The starting design is a nanobody aimed at a DUF6950 family protein from an unclassified Devosia. Its three CDR loops and part of its framework rest against the target's strands and adjoining loops. The structures and the effects on binding alike come from computer modelling rather than measurement.

The target, possibly a single domain of the protein: MSDLVTQHLRRWATTDFIWGETDCLMVLADYVLDRLGVDGAAHLRGRYRDRESCVALTGLDKGHEPVVAACCEIAGLARTIAPIRGDIGVLRLRKLEFGGLCLGDRWAAKTLDGLMMFDRPEIVAAWAVRG

The starting nanobody: QVQLQESGGGLVQAGGSLRLSCAASGSTSSIIWMDWDRQAPGKQRELVATITREGRTNYADSVKGRFTISRDNAKNTVYLQMNSLKPEDTAVYYCNANALSSSRSAKEYWGQGTQVTVSS

A model of the two together, with the target as the first chain:
Amino acid sequence: MSDLVTQHLRRWATTDFIWGETDCLMVLADYVLDRLGVDGAAHLRGRYRDRESCVALTGLDKGHEPVVAACCEIAGLARTIAPIRGDIGVLRLRKLEFGGLCLGDRWAAKTLDGLMMFDRPEIVAAWAVRG
Amino acid sequence: QVQLQESGGGLVQAGGSLRLSCAASGSTSSIIWMDWDRQAPGKQRELVATITREGRTNYADSVKGRFTISRDNAKNTVYLQMNSLKPEDTAVYYCNANALSSSRSAKEYWGQGTQVTVSS
């Protein structure tokens, strides 16, 4: 029997990346909704369908952290400097940022290129998803 | 496996231009983005420019407006057009590719580097 983190990772790996439905923000929001019953992205659902409309609505091109932080605040999630499996965050690799799910010492992100795994990425910010 | 081959470096006068190339071979369909880095003597390697598979670019502040990264998908080649070169651009320039492994981990590949020397 797989835990909720594993179930969501399988879904990320087997579904296309679709702006506004299964993108890096929405898949994290869906995971938090599934685990805690709160939707940090309710204000964004159905409001964008491509990169351009996402950027126009959220300012995502200026950084992932403010967008994810706003969603986490709505969901009531506390920041953490010691993320554990099941926590979420914003990762940086080079100049690129990704919304991510902590697996322990590794992290996973839903990207335009599918599911990506990161060994020891730079963590811009993280939030506890405990429940 | 991805192999990277840089070319196009050399000696140029300040104010001049160079175009670097990075040809990728092997499992090139797994590449998700490519970078140019540089390393001057006695300094840490620094990121110069990035291009993603969908064509989105980013630049270090020190090169914005002077350098342009681009790619030719048919040739699996990424370019760095360097204009208005300054002596402080003198460095070894490295091509870097980030590719997905079969386990879907991001894996870095580096070229051997090409020397750019800008004389005053």

Numbering is sequential along each chain, not by an antibody scheme. The binder's Asp35, Asp37 and Glu108 form salt bridges with the target's Arg94, while CDR3 makes backbone hydrogen bonds to the target's Met117. Each mutant is built from and compared with the incumbent, the best design so far. Changed residues are always the binder's, and the partners they touch are the target's.

What does Asn58Lys do in CDR2, where asparagine rests against the target's Lys95? It is predicted to be harmful. The mutant has no reliable pose, so contacts cannot explain the loss.

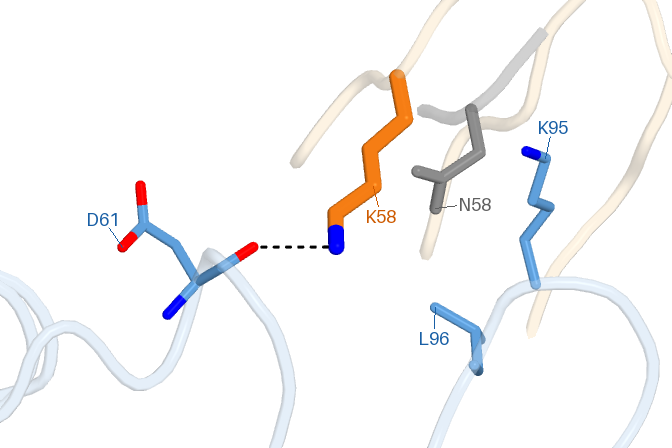
Asn58Lys near target Asp61, Lys95 and Leu96, with the old side chain gray, the new one orange and target residues blue. Only one of the repeated predictions is pictured each time, with dashes for its possible hydrogen bonds; only those that persist from model to model count as bonds in the text.

CDR3's Arg104 leans on the target's Leu115 and hydrogen-bonds to the backbone of Asp113, Leu115 and Met117. How does Arg104Ile fare? The prediction is that it is harmful, and the pose becomes uncertain. Isoleucine's side chain cannot donate hydrogen bonds, which probably matters beside exposed backbone carbonyls.

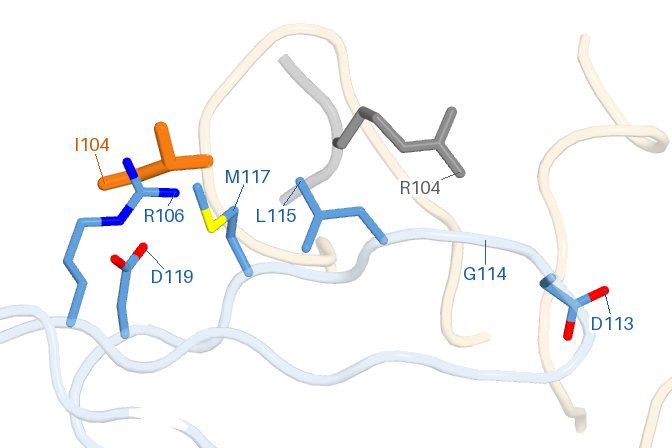
Arg104Ile, overlaid on the earlier pose, near target Asp113, Leu115 and Met117.

What about Arg53Ser, where CDR2's arginine forms a salt bridge with the target's Asp113? This is predicted to be harmful, with no dependable placement. Serine is presumably too short, and lacks the charge, to hold that aspartate.

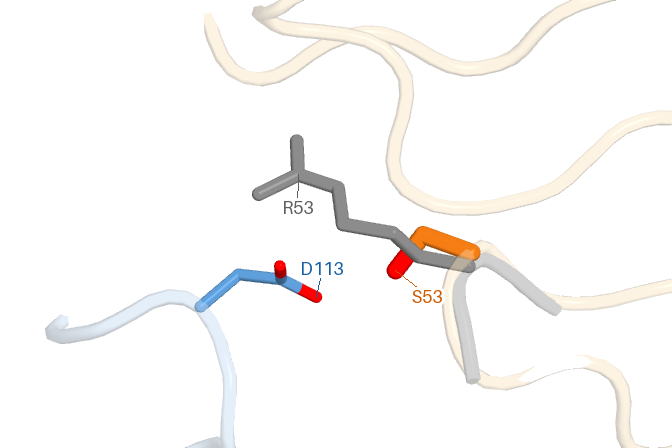
Arg53Ser, overlaid on the earlier pose, beside target Asp113.

CDR3's Asn96 has no consistent partner. What follows from Asn96Gln? It is predicted to be helpful and joins the incumbent. Glutamine touches and hydrogen-bonds to the target's Arg94, probably thanks to its extra methylene, although a few contacts lapse, including the salt bridge from binder Glu108.

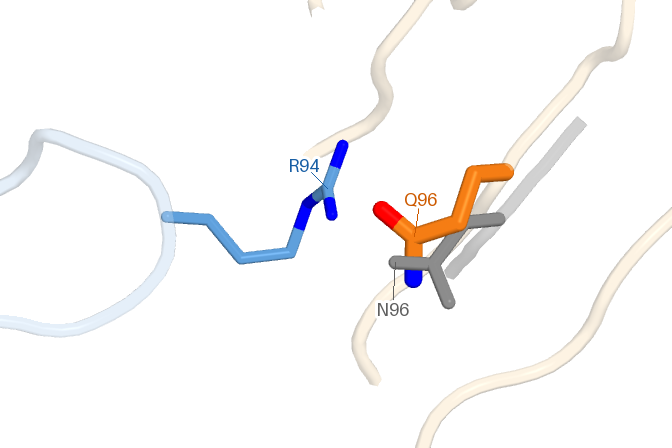
Asn96Gln beside target Arg94.

In CDR1, Ile32 nestles against the target's Asp113 and Met116. What does Ile32Phe bring? A very harmful effect is predicted, with no trustworthy pose. The ring may be too bulky for this space.

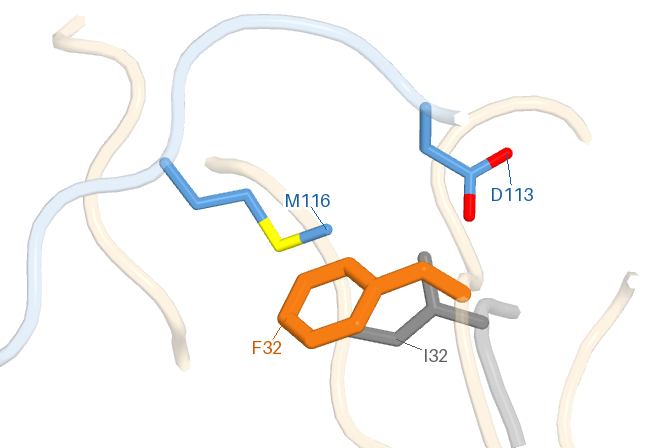
Ile32Phe with target Asp113 and Met116.

How about Glu54Ile, where CDR2's glutamate lies near the similarly charged target Asp113? It is predicted to be strongly harmful, leaving the pose unresolved. Removing a repulsion ought to help, so the contacts offer no explanation.

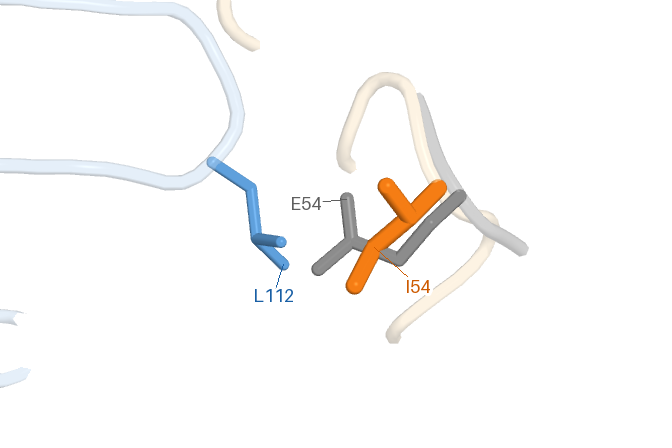
Glu54Ile beside target Leu112.

What happens with Asp35Asn, Arg53Lys and Arg104Ile together? The old residues supply salt bridges to the target's Arg94 and Asp113, plus hydrogen bonds to its backbone. The combination is predicted to be very harmful and yields no settled pose. Arg104Ile was already unfavorable alone, but the blame cannot be divided.

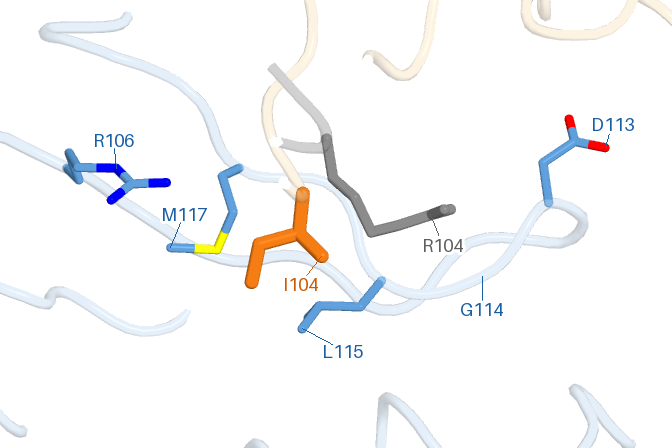
Arg104Ile near target Asp113, Leu115 and Met117.

And Trp33Pro with Asp35Gln and Arg104Asn? CDR1's tryptophan covers the target's Leu93, Leu96, Phe98 and Met116, while the other two hold Arg94 and the target backbone. The predicted effect is severely harmful, without a credible pose. Disturbing hydrophobic, ionic and hydrogen-bonded contacts at once is probably too much.

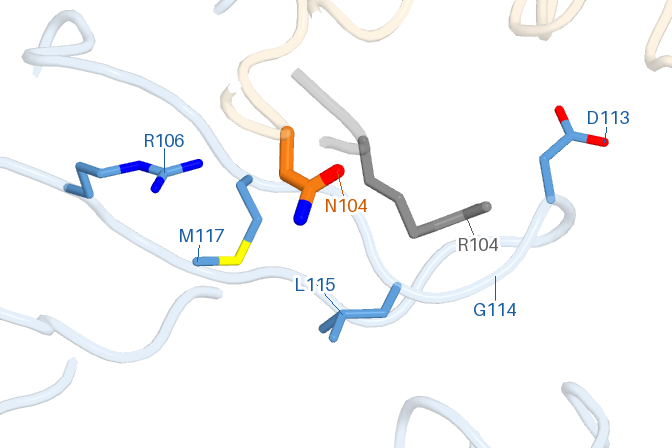
Arg104Asn near target Asp113, Leu115 and Met117.

CDR3's Ser105 hydrogen-bonds to the target's Arg106. What does Ser105Arg do? Predicted to be helpful, it is kept. The arginine lies along Met117 and Asp119 and forms a salt bridge with the latter. That added contact seems to outweigh having the target's positive Arg106 nearby.

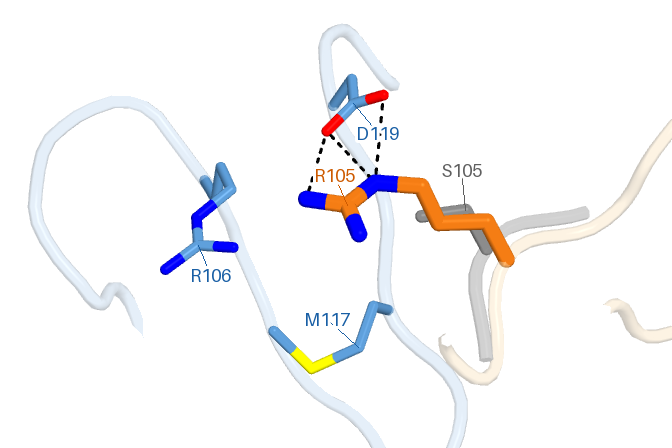
Ser105Arg with target Arg106, Met117 and Asp119.

How do Arg56Tyr, Asn58Lys and the reversal Gln96Asn combine? CDR2's Arg56 presses against the target's like-charged Arg51, while Asn58 and Gln96 now only graze Lys95 and Arg94. The set is predicted to be harmless but no better, so the incumbent stays. Tyrosine contacts the target's Arg51 and Leu96, lysine hydrogen-bonds to Lys95's backbone, and binder Glu108 regains its salt bridge. Gains and losses may cancel.

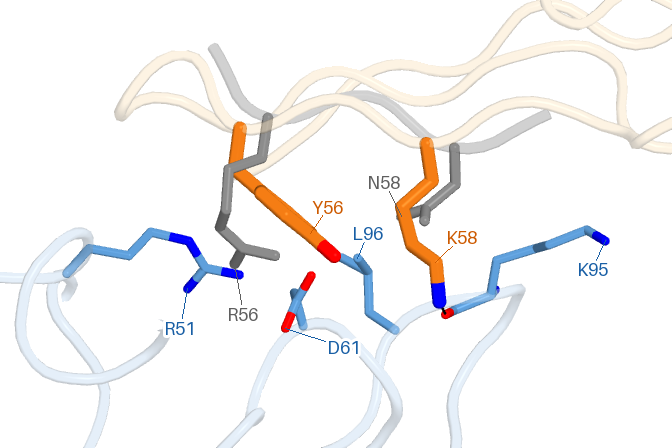
Arg56Tyr and Asn58Lys with target Arg51, Asp61, Lys95 and Leu96.

What of Ile32Arg, Arg56Lys and Arg105Leu, at positions touching the target's Asp113 and Met116, Arg51, and Met117 and Asp119, respectively? Together they are predicted to be highly harmful, and no firm pose emerges. Crowding at binder position 32 would echo the phenylalanine result, but no change is isolated.

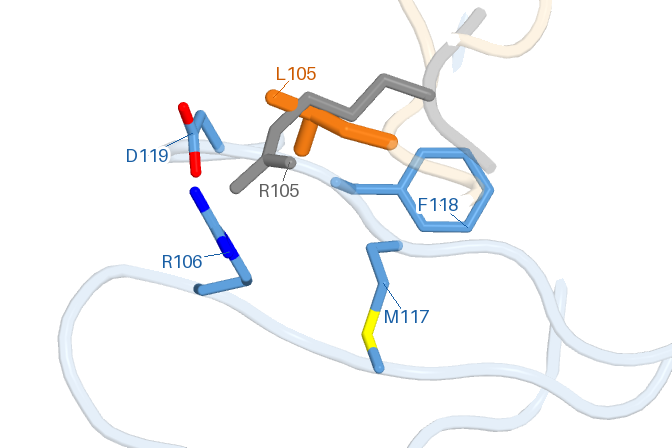
Arg105Leu near target Arg106, Met117, Phe118 and Asp119.

Trp33 spans the target's Leu93, Arg94, Leu96, Phe98 and Met116. What comes of Trp33Phe? The change is predicted to be helpful and is adopted. Phenylalanine retains only Leu93, Arg94 and Leu96. Contacts alone do not explain the gain, though the smaller ring may sit more comfortably.

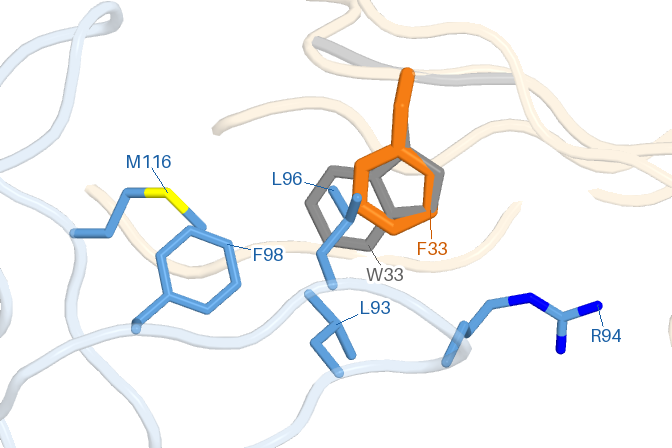
Trp33Phe with target Leu93, Arg94, Leu96, Phe98 and Met116.

What about Ile32Val, Asp35Thr and Asn58Lys? Here Ile32 touches the target's Met116, Asp35 pairs with Arg94, and Asn58 has no regular partner. The trio is predicted to be helpful, and all three carry forward. Valine meets Asp113 and Met116, threonine hydrogen-bonds to Arg94, and lysine reaches Asp61's backbone. Binder Thr50 also engages the target's Leu96 and Arg94 backbone. No single change earns the credit, and Asn58Lys, unfavorable by itself earlier, seems to depend on context.

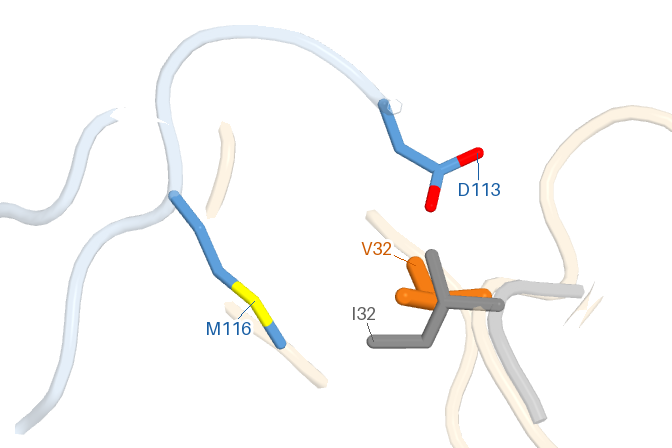
Ile32Val with target Asp113 and Met116.

CDR3's Ala106 only brushes the target's Met116 and Met117. How does Ala106Val perform? The prediction is helpful, making this the incumbent. Valine rests on Met116 and Phe118, and its backbone hydrogen-bonds with Met117's. A branched hydrophobic side chain probably fills this surface better and steadies the backbone pairing.

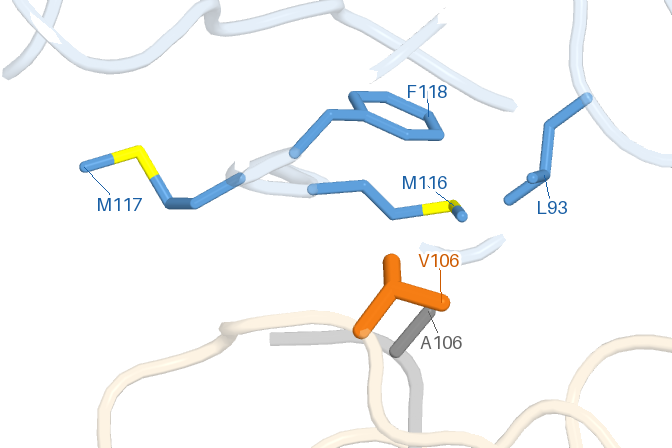
Ala106Val with target Leu93, Met116, Met117 and Phe118.

With Glu54 still near the target's Asp113, what does Glu54Tyr do? It is predicted to be neutral and is not retained. Tyrosine settles against Leu112. Since neither uncharged replacement helps, the charge clash probably costs little.

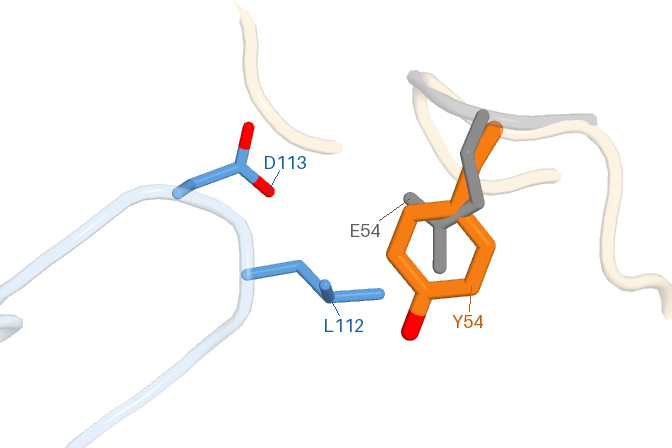
Glu54Tyr with target Leu112 and Asp113.

CDR3's Asn98 makes slight contact with the target's Leu93 and Arg94. What follows from Asn98Asp? The predicted effect is harmless, without gain, and the incumbent stands. Aspartate forms a salt bridge with Arg94, but binder Thr35 and Asp37 lose their bonds to it. The arginine seems merely to trade partners.

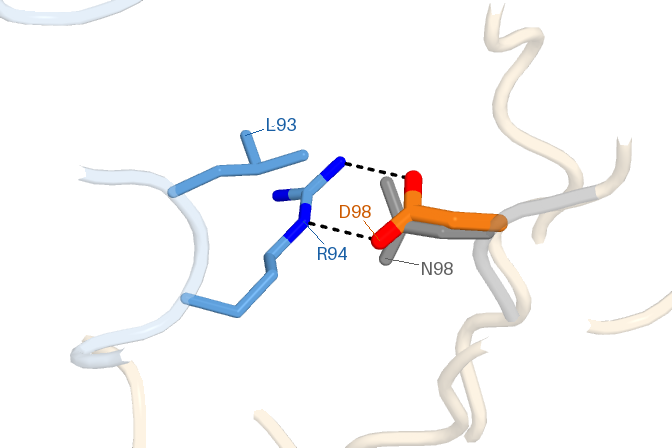
Asn98Asp with target Leu93 and Arg94.

What about Arg105Ile, where arginine touches the target's Met117 and pairs with Asp119? No real difference is predicted, so arginine remains. Isoleucine leans on the target's Arg106. The salt bridge therefore looks dispensable, perhaps offset by new packing and relief from repulsion.

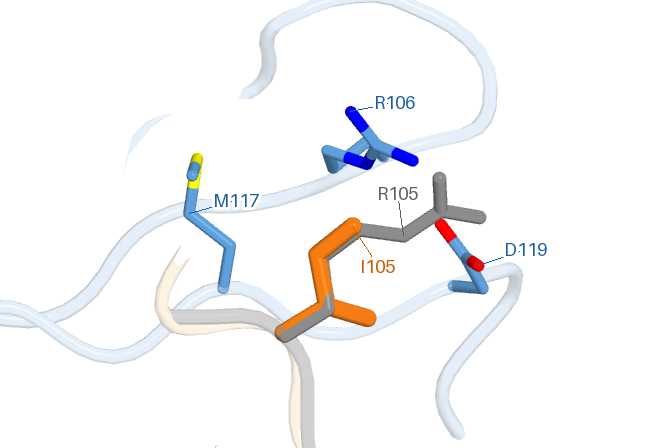
Arg105Ile with target Arg106, Met117 and Asp119.

How do Thr50Ala, Asn98Ser and Arg105Met fare? CDR2's Thr50 holds the target's Arg94 backbone and Leu96, Asn98 skims Leu93 and Arg94, and Arg105 contacts Met117 and Asp119. This mutant is predicted to be harmful and is dropped. Methionine touches the target's Arg106, Met117, Phe118 and Asp119, serine remains marginal, and alanine scarcely reaches Arg94. Losing threonine's hydrogen bond is a plausible but unproven cause.

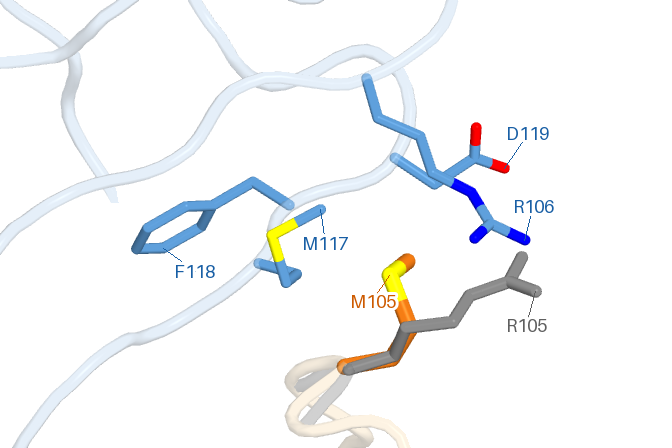
Arg105Met with target Arg106, Met117, Phe118 and Asp119.

The best design overall carries Ile32Val, Trp33Phe, Asp35Thr, Asn58Lys, Asn96Gln, Ser105Arg and Ala106Val. It is predicted to bind far better than the start, with a confidently modelled interface.

Its sequence: QVQLQESGGGLVQAGGSLRLSCAASGSTSSIVFMTWDRQAPGKQRELVATITREGRTKYADSVKGRFTISRDNAKNTVYLQMNSLKPEDTAVYYCQANALSSSRRVKEYWGQGTQVTVSS

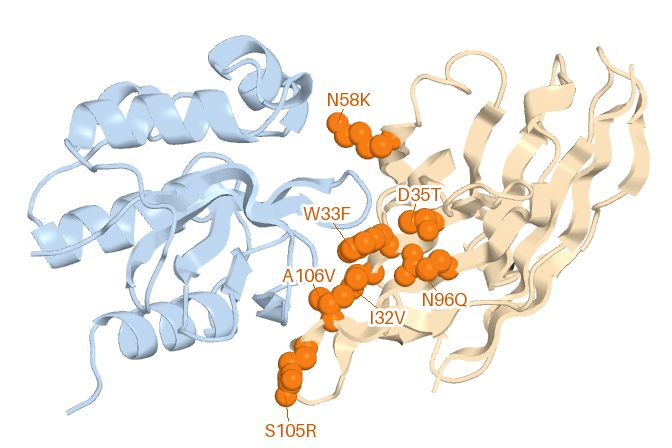
The final complex, target pale blue and binder pale orange, with side chains that differ from the start as orange spheres.

What does this target want from a binder? The predictions favor surrounding its Arg94 with polar partners: the binder's Asp37 for a salt bridge, and Thr35, Thr50 and Gln96 for hydrogen bonds. An extra acid at binder position 98 adds nothing. The target's Leu93 and Leu96 suit an aromatic ring at binder position 33, with phenylalanine preferred to tryptophan.

Along the target's stretch from Asp113 to Phe118, the predictions favor the binder's Arg53 for charge pairing, Arg104 for backbone hydrogen bonds, and Val106 for hydrophobic packing and backbone pairing. Binder position 105 accepts arginine or isoleucine, and position 54 glutamate or tyrosine. They disfavor bulk at binder position 32, isoleucine at 54, and giving up the arginine at 53 or 104.